Nanobody swaps against a DUF6894 protein

The nanobody covers a surface where a helix lies beside strands and loops, mixing nonpolar and acidic side chains. The target is a DUF6894 domain-containing protein from Hyphomicrobiales, possibly just one domain of it. All structures and binding outcomes here are computed, not measured.

Target: MGRYYFDLNNGDGRFVDEDGLEFDTREQAVDAASRILLDIARDEIPEMGRGIASISMRDAQSKPIGIISLTFLTEWFDESADQQNHADR

Starting nanobody: QVQLVESGGGLVQAGGSLRLSCAASGFTSRYSWMYWYRQAPGKEREWVAAIFGSGSTAEYADSVKGRFTISRDNAKNTVYLQMNSLKPEDTAVYYCYVSEGSKYWGQGTQVTVSA

Predicted complex (target, then binder):
């Protein structure tokens, strides 16, 4: 049992988890973080078309202990570098 | 500037149900937990449930799992706690809590479960 903090990183910035939550096991904390990332992806990926979201996990002493990442990317097979007007923001 | 207002508390017989509401104003973060806590007379305040952001990710204290359900209406910026199969041990003042730079507590709503 321990307290875990979930700091979100996405294309708009870093969002610090100030209070965290107690979990019986690290595995349960990882499961919760995974569900949060999936919720965020469902809401944000259709608008971005491309993106990365991650949760940095910290333990009760604020020590970083791991990172969970989700990457969504569309690459077109005939894409070339001669056009930059559609570069991602 | 965050303001939290709880409602829905009352007196109920064991085995009954209540639905608590927490209306939040001035709270704009979608990437943070919203929490329910409770405090019984003579006891320390204890965590009950939490829900993250605009999604449906929810966590519960072991003592309420399977009986309580936390949910959120993002359009109304309101968090709910559906309490089923209530026990006398659930008697407490229930508080809504968020942190957004500062810690914000509601005034609390009394829940009393009679045998």
């Amino acid at each position: 049992m321990g307290r875990y903090y979930f700091d979100l990183n996405n294309g708009d910035g870093r969002f610090v988890d100030e209070d965290g939550l107690e979990f019986d096991t690290r595995e349960q904390a990882v499961d919760a973080a995974s569900r949060i990332l999936l919720d965020i992806a469902r809401d944000e990926i259709p608008e971005m078309g491309r993106g990365i979201a991650s949760i940095s996990m910290r333990d009760a002493q604020s020590k970083p202990i791991g990172i969970i990442s989700l990457t969504f990317l569309t690459e077109w097979f005939d894409e070339s570098a001669d056009q930059q007007n559609h570069a991602d923001r | 500037q965050v303001q939290l207002v709880e409602s829905g508390g009352g007196l109920v017989q064991a085995g009954g149900s209540l639905r608590l509401s927490c209306a939040a104003s001035g709270f704009t973060s979608r990437y943070s937990w919203m929490y329910w806590y409770r405090q019984a007379p003579g006891k320390e305040r204890e965590w009950v449930a939490a829900i993250f952001g605009s999604g449906s990710t929810a966590e519960y204290a072991d003592s309420v799992k399977g009986r309580f359900t936390i949910s959120r209406d993002n359009a109304k910026n309101t968090v709910y706690l559906q309490m089923n199969s209530l026990k006398p041990e659930d008697t407490a003042v229930y508080y809504c809590y968020v942190s957004e730079g500062s810690k914000y507590w509601g005034q609390g709503t009394q829940v009393t479960v009679s045998a």

Numbering runs sequentially along each chain, not by an antibody scheme. Residues are the nanobody's unless identified as the target's, and CDR1, CDR2 and CDR3 are its binding loops. Each design modifies, and is compared with, the best design so far, initially the starting nanobody.

1. Problem: With leucine in place of Ala50, lysine in place of Tyr97 and histidine in place of Lys103, is binding tighter or looser? Solution: Far looser, by prediction, with no reliable pose. Ala50 in CDR2 rests against the target's Leu21. In CDR3, Tyr97 hydrogen-bonds to the target's Asp19, which Lys103 only grazes. Crowding or the lost ring could be responsible.

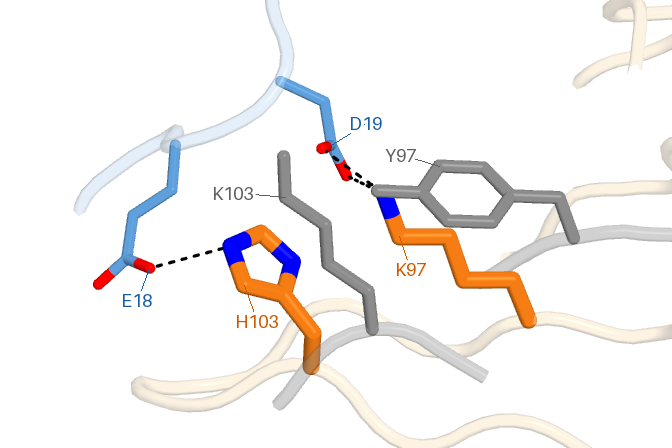
Lysine in place of Tyr97 and histidine in place of Lys103, with old side chains gray, new ones orange and the target's Glu18 and Asp19 blue. Throughout, dashed lines are the polar contacts of just the one model drawn; some don't hold up in repeat predictions, and the text doesn't count them.

2. Problem: Is a design with arginine in place of Trp33, aspartate in place of Thr57 and arginine in place of Gly101 worth pursuing? Solution: No, predicted binding is much worse, and the pose is uncertain. Trp33 in CDR1 packs against the target's Phe6, Leu21 and Ile36, while Thr57 in CDR2 hydrogen-bonds to its Asp39. The swaps may bury one charge and set another against a like charge.

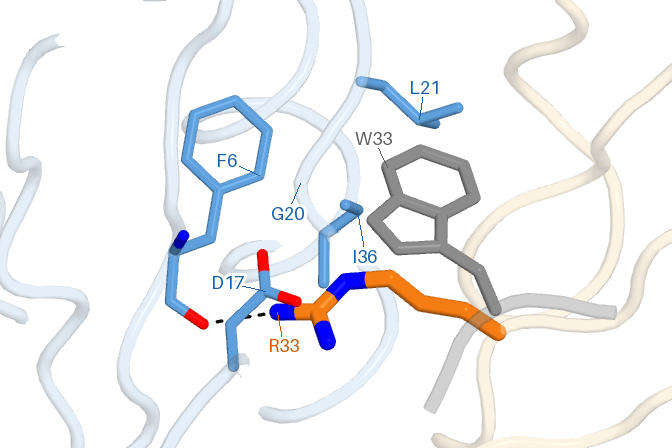
Arginine in place of Trp33, with the target's Phe6, Leu21 and Ile36.

3. Problem: How do tyrosine in place of Phe52, glycine in place of Ser56 and asparagine in place of Gly101 affect the favourability of binding? Solution: It goes up in the model, and all three swaps stay. In CDR2, Tyr52 keeps the packing on the target's Ile36, while Gly56 loses a backbone hydrogen bond to its Asp39. In CDR3, Asn101 retains the backbone bond to the target's Glu18, but Ser99 loses its bond to the target's Asp19. These contacts do not explain the gain.

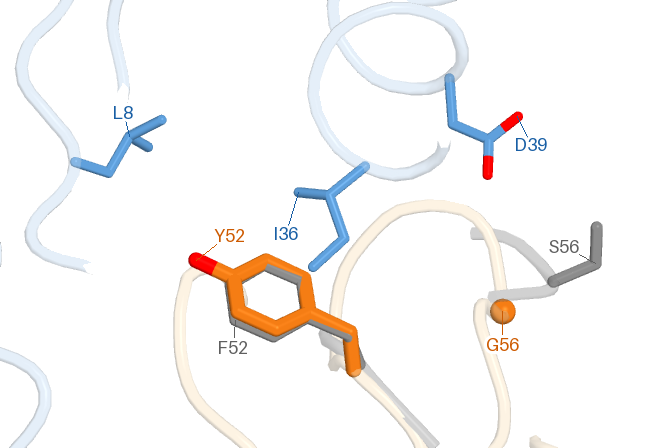
Tyrosine in place of Phe52 and glycine in place of Ser56, with the target's Ile36 and Asp39.

4. Problem: Do phenylalanine in place of Tyr31, threonine in place of Tyr35 and phenylalanine in place of Tyr52 tighten or loosen binding? Solution: Predicted binding is far looser, without a dependable pose. In CDR1, Tyr31 hydrogen-bonds to the target's Asn10, Asp12 and Glu44, and Tyr35 to the backbone of its Gly20. Phenylalanine lacks the hydroxyl and threonine the reach, so both swaps may hurt.

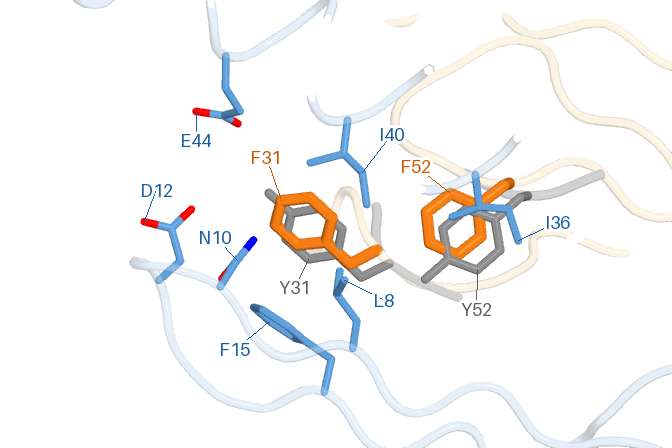
Phenylalanine in place of Tyr31 and Tyr52, with the target's Asn10, Asp12, Ile36 and Glu44.

5. Problem: Is leucine in place of Ser99 worth pursuing? Solution: No, it is predicted to bind much worse, and no convincing complex forms. Ser99 in CDR3 hydrogen-bonds to the target's Glu18. Leucine's side chain cannot, and its bulk probably fits poorly against this acidic loop.

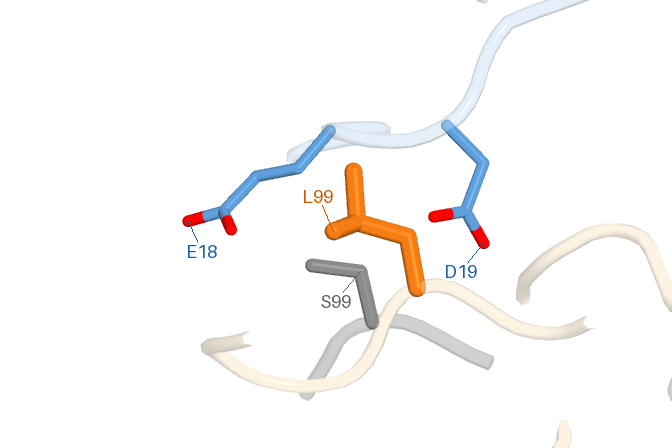
Leucine in place of Ser99, with the target's Glu18 and Asp19.

6. Problem: How do isoleucine in place of Trp33, arginine in place of Gly55 and histidine in place of Tyr97 affect favourability? Solution: The computed favourability falls steeply, leaving the pose unresolved. Gly55 in CDR2 only brushes the target's Asp39. The other swaps shrink rings that press on the target's nonpolar patch and Asp19, plausibly leaving gaps.

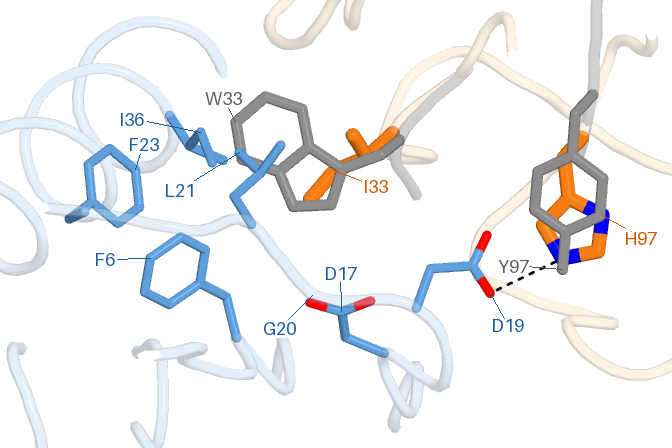
Isoleucine in place of Trp33 and histidine in place of Tyr97, with the target's Phe6, Asp19 and Leu21.

7. Problem: With glutamine in place of Arg30, isoleucine in place of Tyr35 and glutamine in place of Tyr52, is binding tighter or looser? Solution: Far looser in the model, with no trustworthy pose. Glutamine cannot reproduce the salt bridge from Arg30 in CDR1 to the target's Glu44. Rings packing on the target's Leu21 and Ile36 also go, so the cause cannot be isolated.

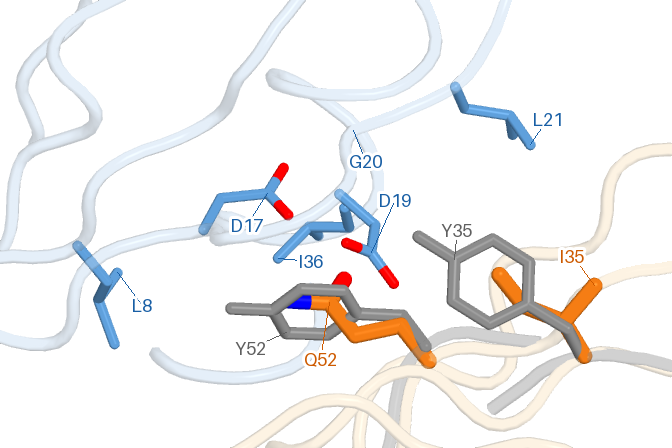
Glutamine in place of Tyr52 and isoleucine in place of Tyr35, overlaid on the earlier pose, with the target's Gly20, Leu21 and Ile36.

8. Problem: Is leucine in place of Gly53 worth pursuing? Solution: Yes, predicted binding improves, and Leu53 is kept. Neither residue at this CDR2 position steadily touches the target, and Arg30 loses its salt bridge to the target's Glu44. Contacts offer no explanation, though replacing a flexible glycine might steady the loop.

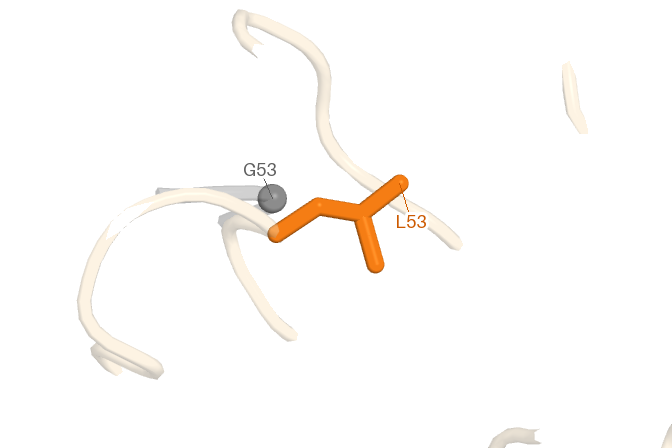
Leucine in place of Gly53, with no target residue near enough to draw.

9. Problem: How do methionine in place of Ser32, tyrosine in place of Thr57 and glycine in place of Ser102 affect favourability? Solution: It rises in the prediction, and all three carry forward. Thr57 by now packs only against the target's Ile36, whereas Tyr57 also covers its Ala32 and Arg35. Met32 in CDR1 and Gly102 in CDR3, like their predecessors, make little or no contact. Ser29 gains packing on the target's Phe15 and Trp33 a hydrogen bond to its Asp17, while Glu59 loses a salt bridge to its Arg35. Broader helix coverage may help, but no swap is tested alone.

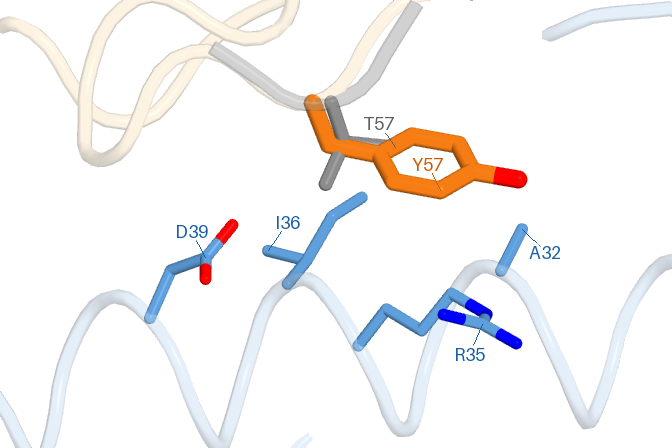
Tyrosine in place of Thr57, with the target's Ala32, Arg35 and Ile36.

10. Problem: Do proline in place of Tyr35, tryptophan in place of Tyr57 and phenylalanine in place of Tyr97 tighten or loosen binding? Solution: They loosen predicted binding greatly. Pro35 gives up the target's Gly20 and Leu21, Trp57 misses its Ala32, and Phe97 touches its Asp19 without a hydrogen bond. Trp33 also loses its bond to the target's Asp17. These losses probably add up.

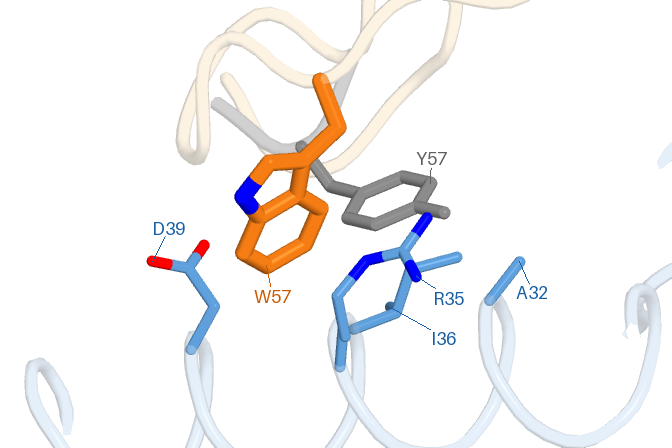
Tryptophan in place of Tyr57, with the target's Ala32, Arg35 and Ile36.

11. Problem: Is a design with leucine in place of Tyr31, lysine in place of Tyr52 and arginine in place of Asn101 worth pursuing? Solution: No, modelled binding is much worse, with no credible pose. Leucine cannot make Tyr31's hydrogen bonds, and lysine brings charge where a ring meets the target's nonpolar Ile36. Either could contribute.

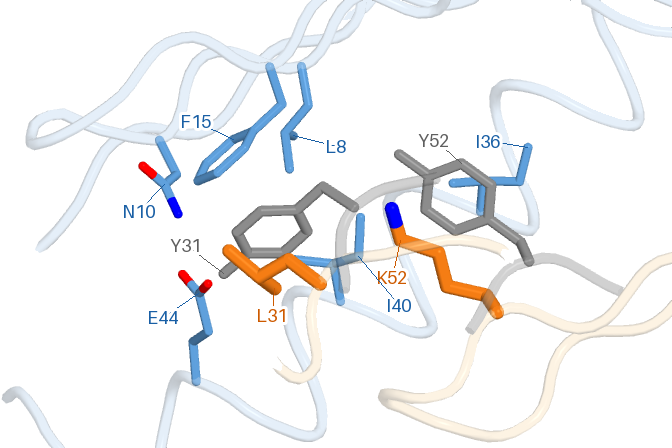
Leucine in place of Tyr31 and lysine in place of Tyr52, with the target's Asn10, Ile36 and Glu44.

12. Problem: How do tyrosine in place of Trp33, methionine in place of Ser54 and tyrosine in place of Asn101 affect favourability? Solution: It drops sharply in the model, and the pose is doubtful. Tyrosine may not match tryptophan's broad packing and bond to the target's Asp17. Methionine could crowd the spot where Ser54 in CDR2 meets the target's Ile40.

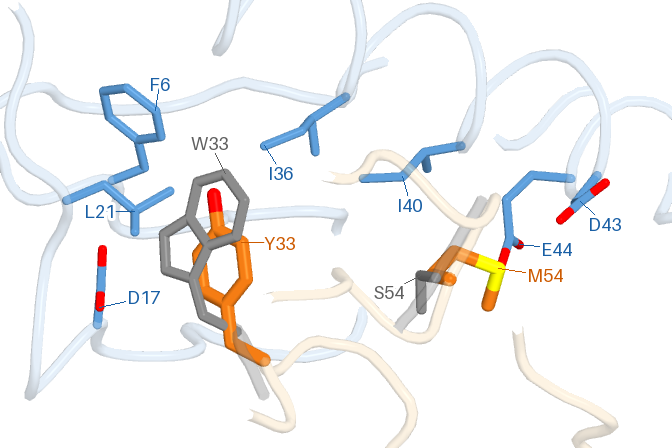
Tyrosine in place of Trp33 and methionine in place of Ser54, with the target's Phe6, Asp17 and Ile40.

13. Problem: With isoleucine in place of Tyr31, leucine in place of Trp33 and phenylalanine in place of Tyr57, is binding tighter or looser? Solution: Far looser, by prediction, without a reliable pose. The replacements are all hydrophobic but cannot make the side-chain hydrogen bonds of Tyr31 and Trp33, suggesting that hydrophobicity alone is insufficient.

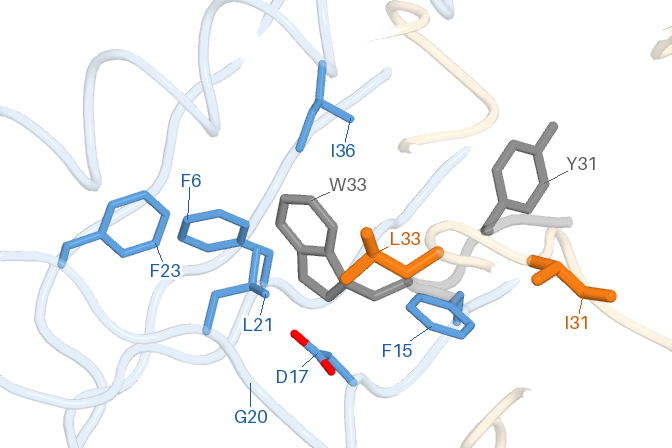
Leucine in place of Trp33 and isoleucine in place of Tyr31, with the target's Phe6, Phe15 and Asp17.

14. Problem: Is aspartate in place of Tyr31 worth pursuing? Solution: No, it is predicted to bind much worse. Asp31 still meets the target's Leu8, Asn10 and Phe15 but loses its Ile40 and Glu44, even as Lys103 gains a salt bridge to its Asp19. Tyrosine's ring and hydroxyl seem necessary to span from loop to helix.

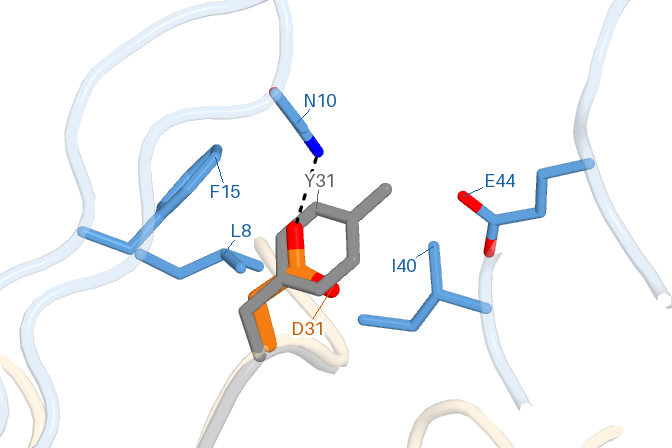
Aspartate in place of Tyr31, with the target's Leu8, Asn10, Phe15, Ile40 and Glu44.

15. Problem: How do tyrosine in place of Ser29, histidine in place of Trp33 and leucine in place of Glu59 affect favourability? Solution: Predicted favourability falls a long way, with no settled pose. Ser29 in CDR1 touches the target's Phe15, and Glu59 in CDR2 its Leu21 and Phe23. Greasier replacements might suit those neighbours, but histidine probably underfills tryptophan's space.

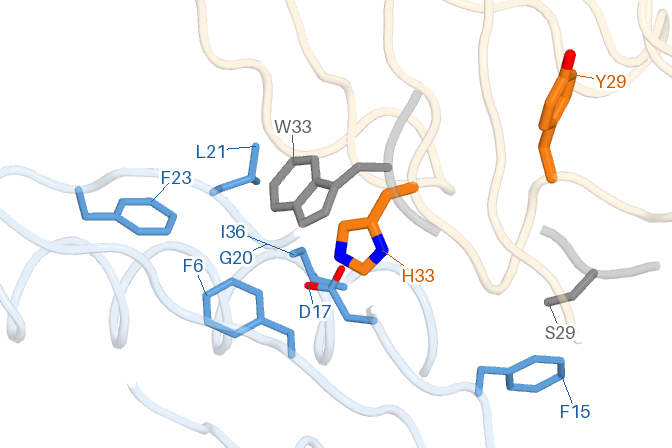
Histidine in place of Trp33 and tyrosine in place of Ser29, with the target's Phe6, Phe15 and Leu21.

16. Problem: Do asparagine in place of Trp33, asparagine in place of Tyr35 and leucine in place of Ala50 tighten or loosen binding? Solution: Modelled binding is far looser, and the nanobody shifts. Asn33 hydrogen-bonds to the target's Asp17 and Asp19, but all three positions, along with framework Trp47, lose its Leu21. New polar contacts apparently cannot replace that packing.

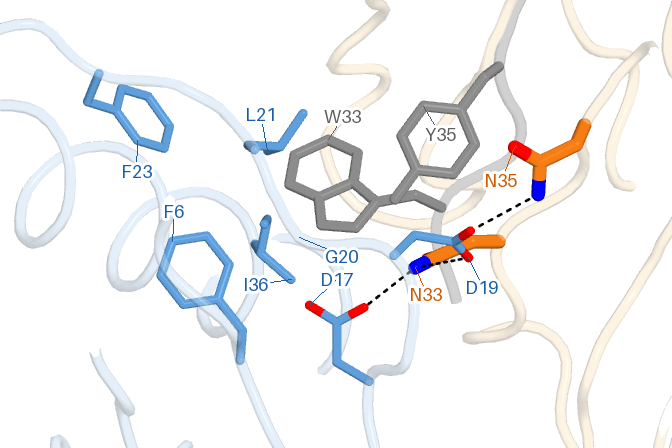
Asparagine in place of Trp33 and Tyr35, with the target's Asp17, Asp19 and Leu21.

17. Problem: Is a design with valine in place of Tyr31, histidine in place of Gly55 and glycine in place of Glu59 worth pursuing? Solution: No, predicted binding is much worse, and placement is uncertain. Valine lacks tyrosine's reach, histidine may crowd the target's helix, and glycine removes the side chain lying on its Leu21 and Phe23.

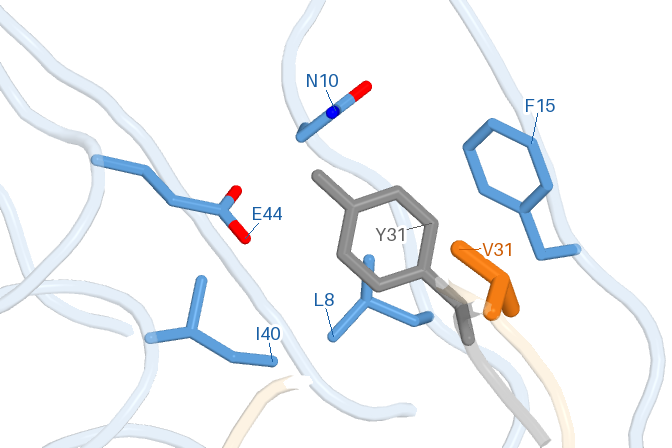
Valine in place of Tyr31, overlaid on the earlier pose, with the target's Leu8, Phe15 and Glu44.

18. Problem: How do methionine in place of Ser29, glutamine in place of Ser54 and arginine in place of Ser99 affect favourability? Solution: It goes down greatly in the model. Met29 loses the target's Phe15, while Gln54 keeps its Ile40. Arg99 trades the hydrogen bond with the target's Glu18 for a backbone bond and packing at its Asp19, and approaches its Arg3, where repulsion may add to the cost.

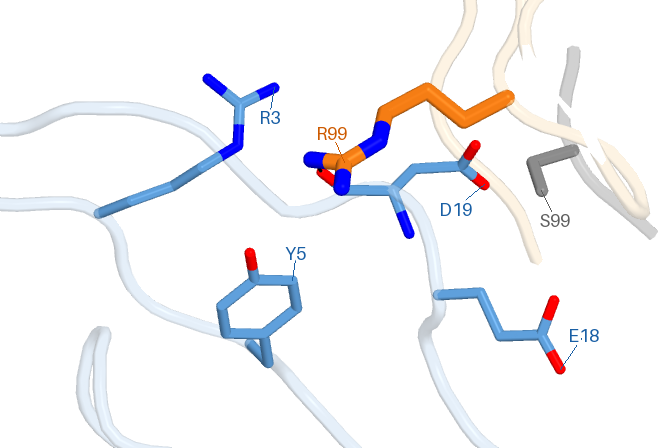
Arginine in place of Ser99, with the target's Arg3, Glu18 and Asp19.

19. Problem: With arginine in place of Tyr52, is binding tighter or looser? Solution: Looser, by prediction, though less drastically than in the other losses. Arg52 keeps the target's Ile36, adding a salt bridge to its Asp17 and a hydrogen bond to its Phe6 backbone. Despite further polar gains elsewhere, Ser29, Tyr31 and Tyr35 lose packing on the target's Phe15, Ile40 and Leu21, respectively, which likely matters more.

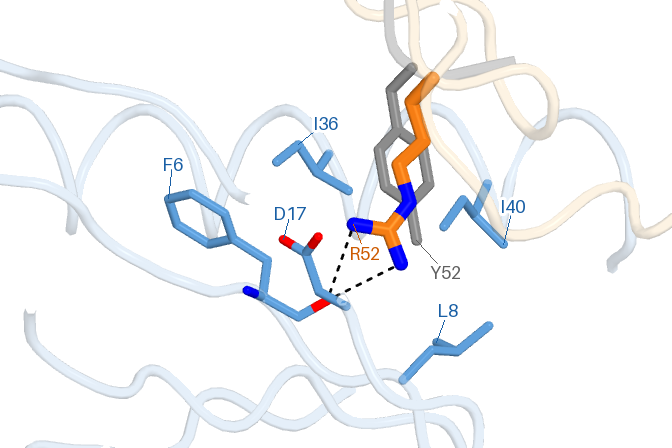
Arginine in place of Tyr52, with the target's Phe6, Asp17 and Ile36.

Design 9 is the best overall, carrying Met32, Tyr52, Leu53, Gly56, Tyr57, Asn101 and Gly102. It has a confidently modelled interface and is predicted to bind far better than the starting nanobody.

Final nanobody: QVQLVESGGGLVQAGGSLRLSCAASGFTSRYMWMYWYRQAPGKEREWVAAIYLSGGYAEYADSVKGRFTISRDNAKNTVYLQMNSLKPEDTAVYYCYVSENGKYWGQGTQVTVSA

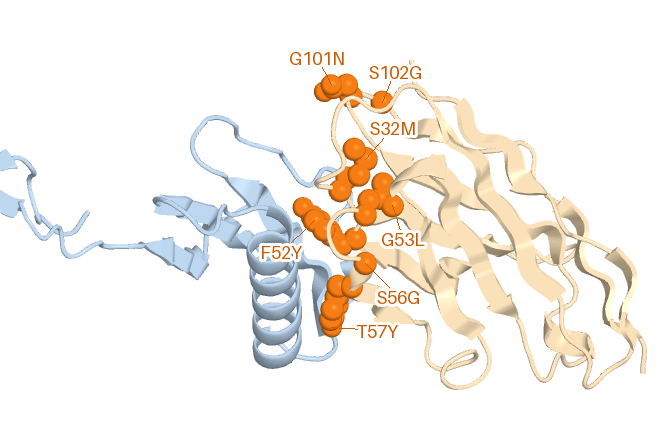
The final complex, with the target pale blue, the nanobody pale orange and side chains that differ from the start as orange spheres.

The predictions favor aromatic side chains that combine packing with hydrogen bonding. Tyr31 spans the target's Leu8, Phe15 and Ile40 while bonding to its Asn10 and Glu44. Trp33 covers the target's Phe6, Leu21 and Ile36 and bonds to its Asp17. Tyr35 and Tyr97 hold the target's loop at Asp19 and Gly20, Tyr52 and Tyr57 lie on its helix, and Trp47, Ala50 and Glu59 surround its Leu21. A small polar residue is favored at position 99, facing the target's Glu18, and leucine over glycine at 53.

The predictions argue against shrinking these rings, removing the hydroxyls that form hydrogen bonds, enlarging Ser99, or trading packing for salt bridges. The evidence is firmest at positions 31, 52, 53 and 99, where swaps are tested alone; elsewhere it rests on combined swaps.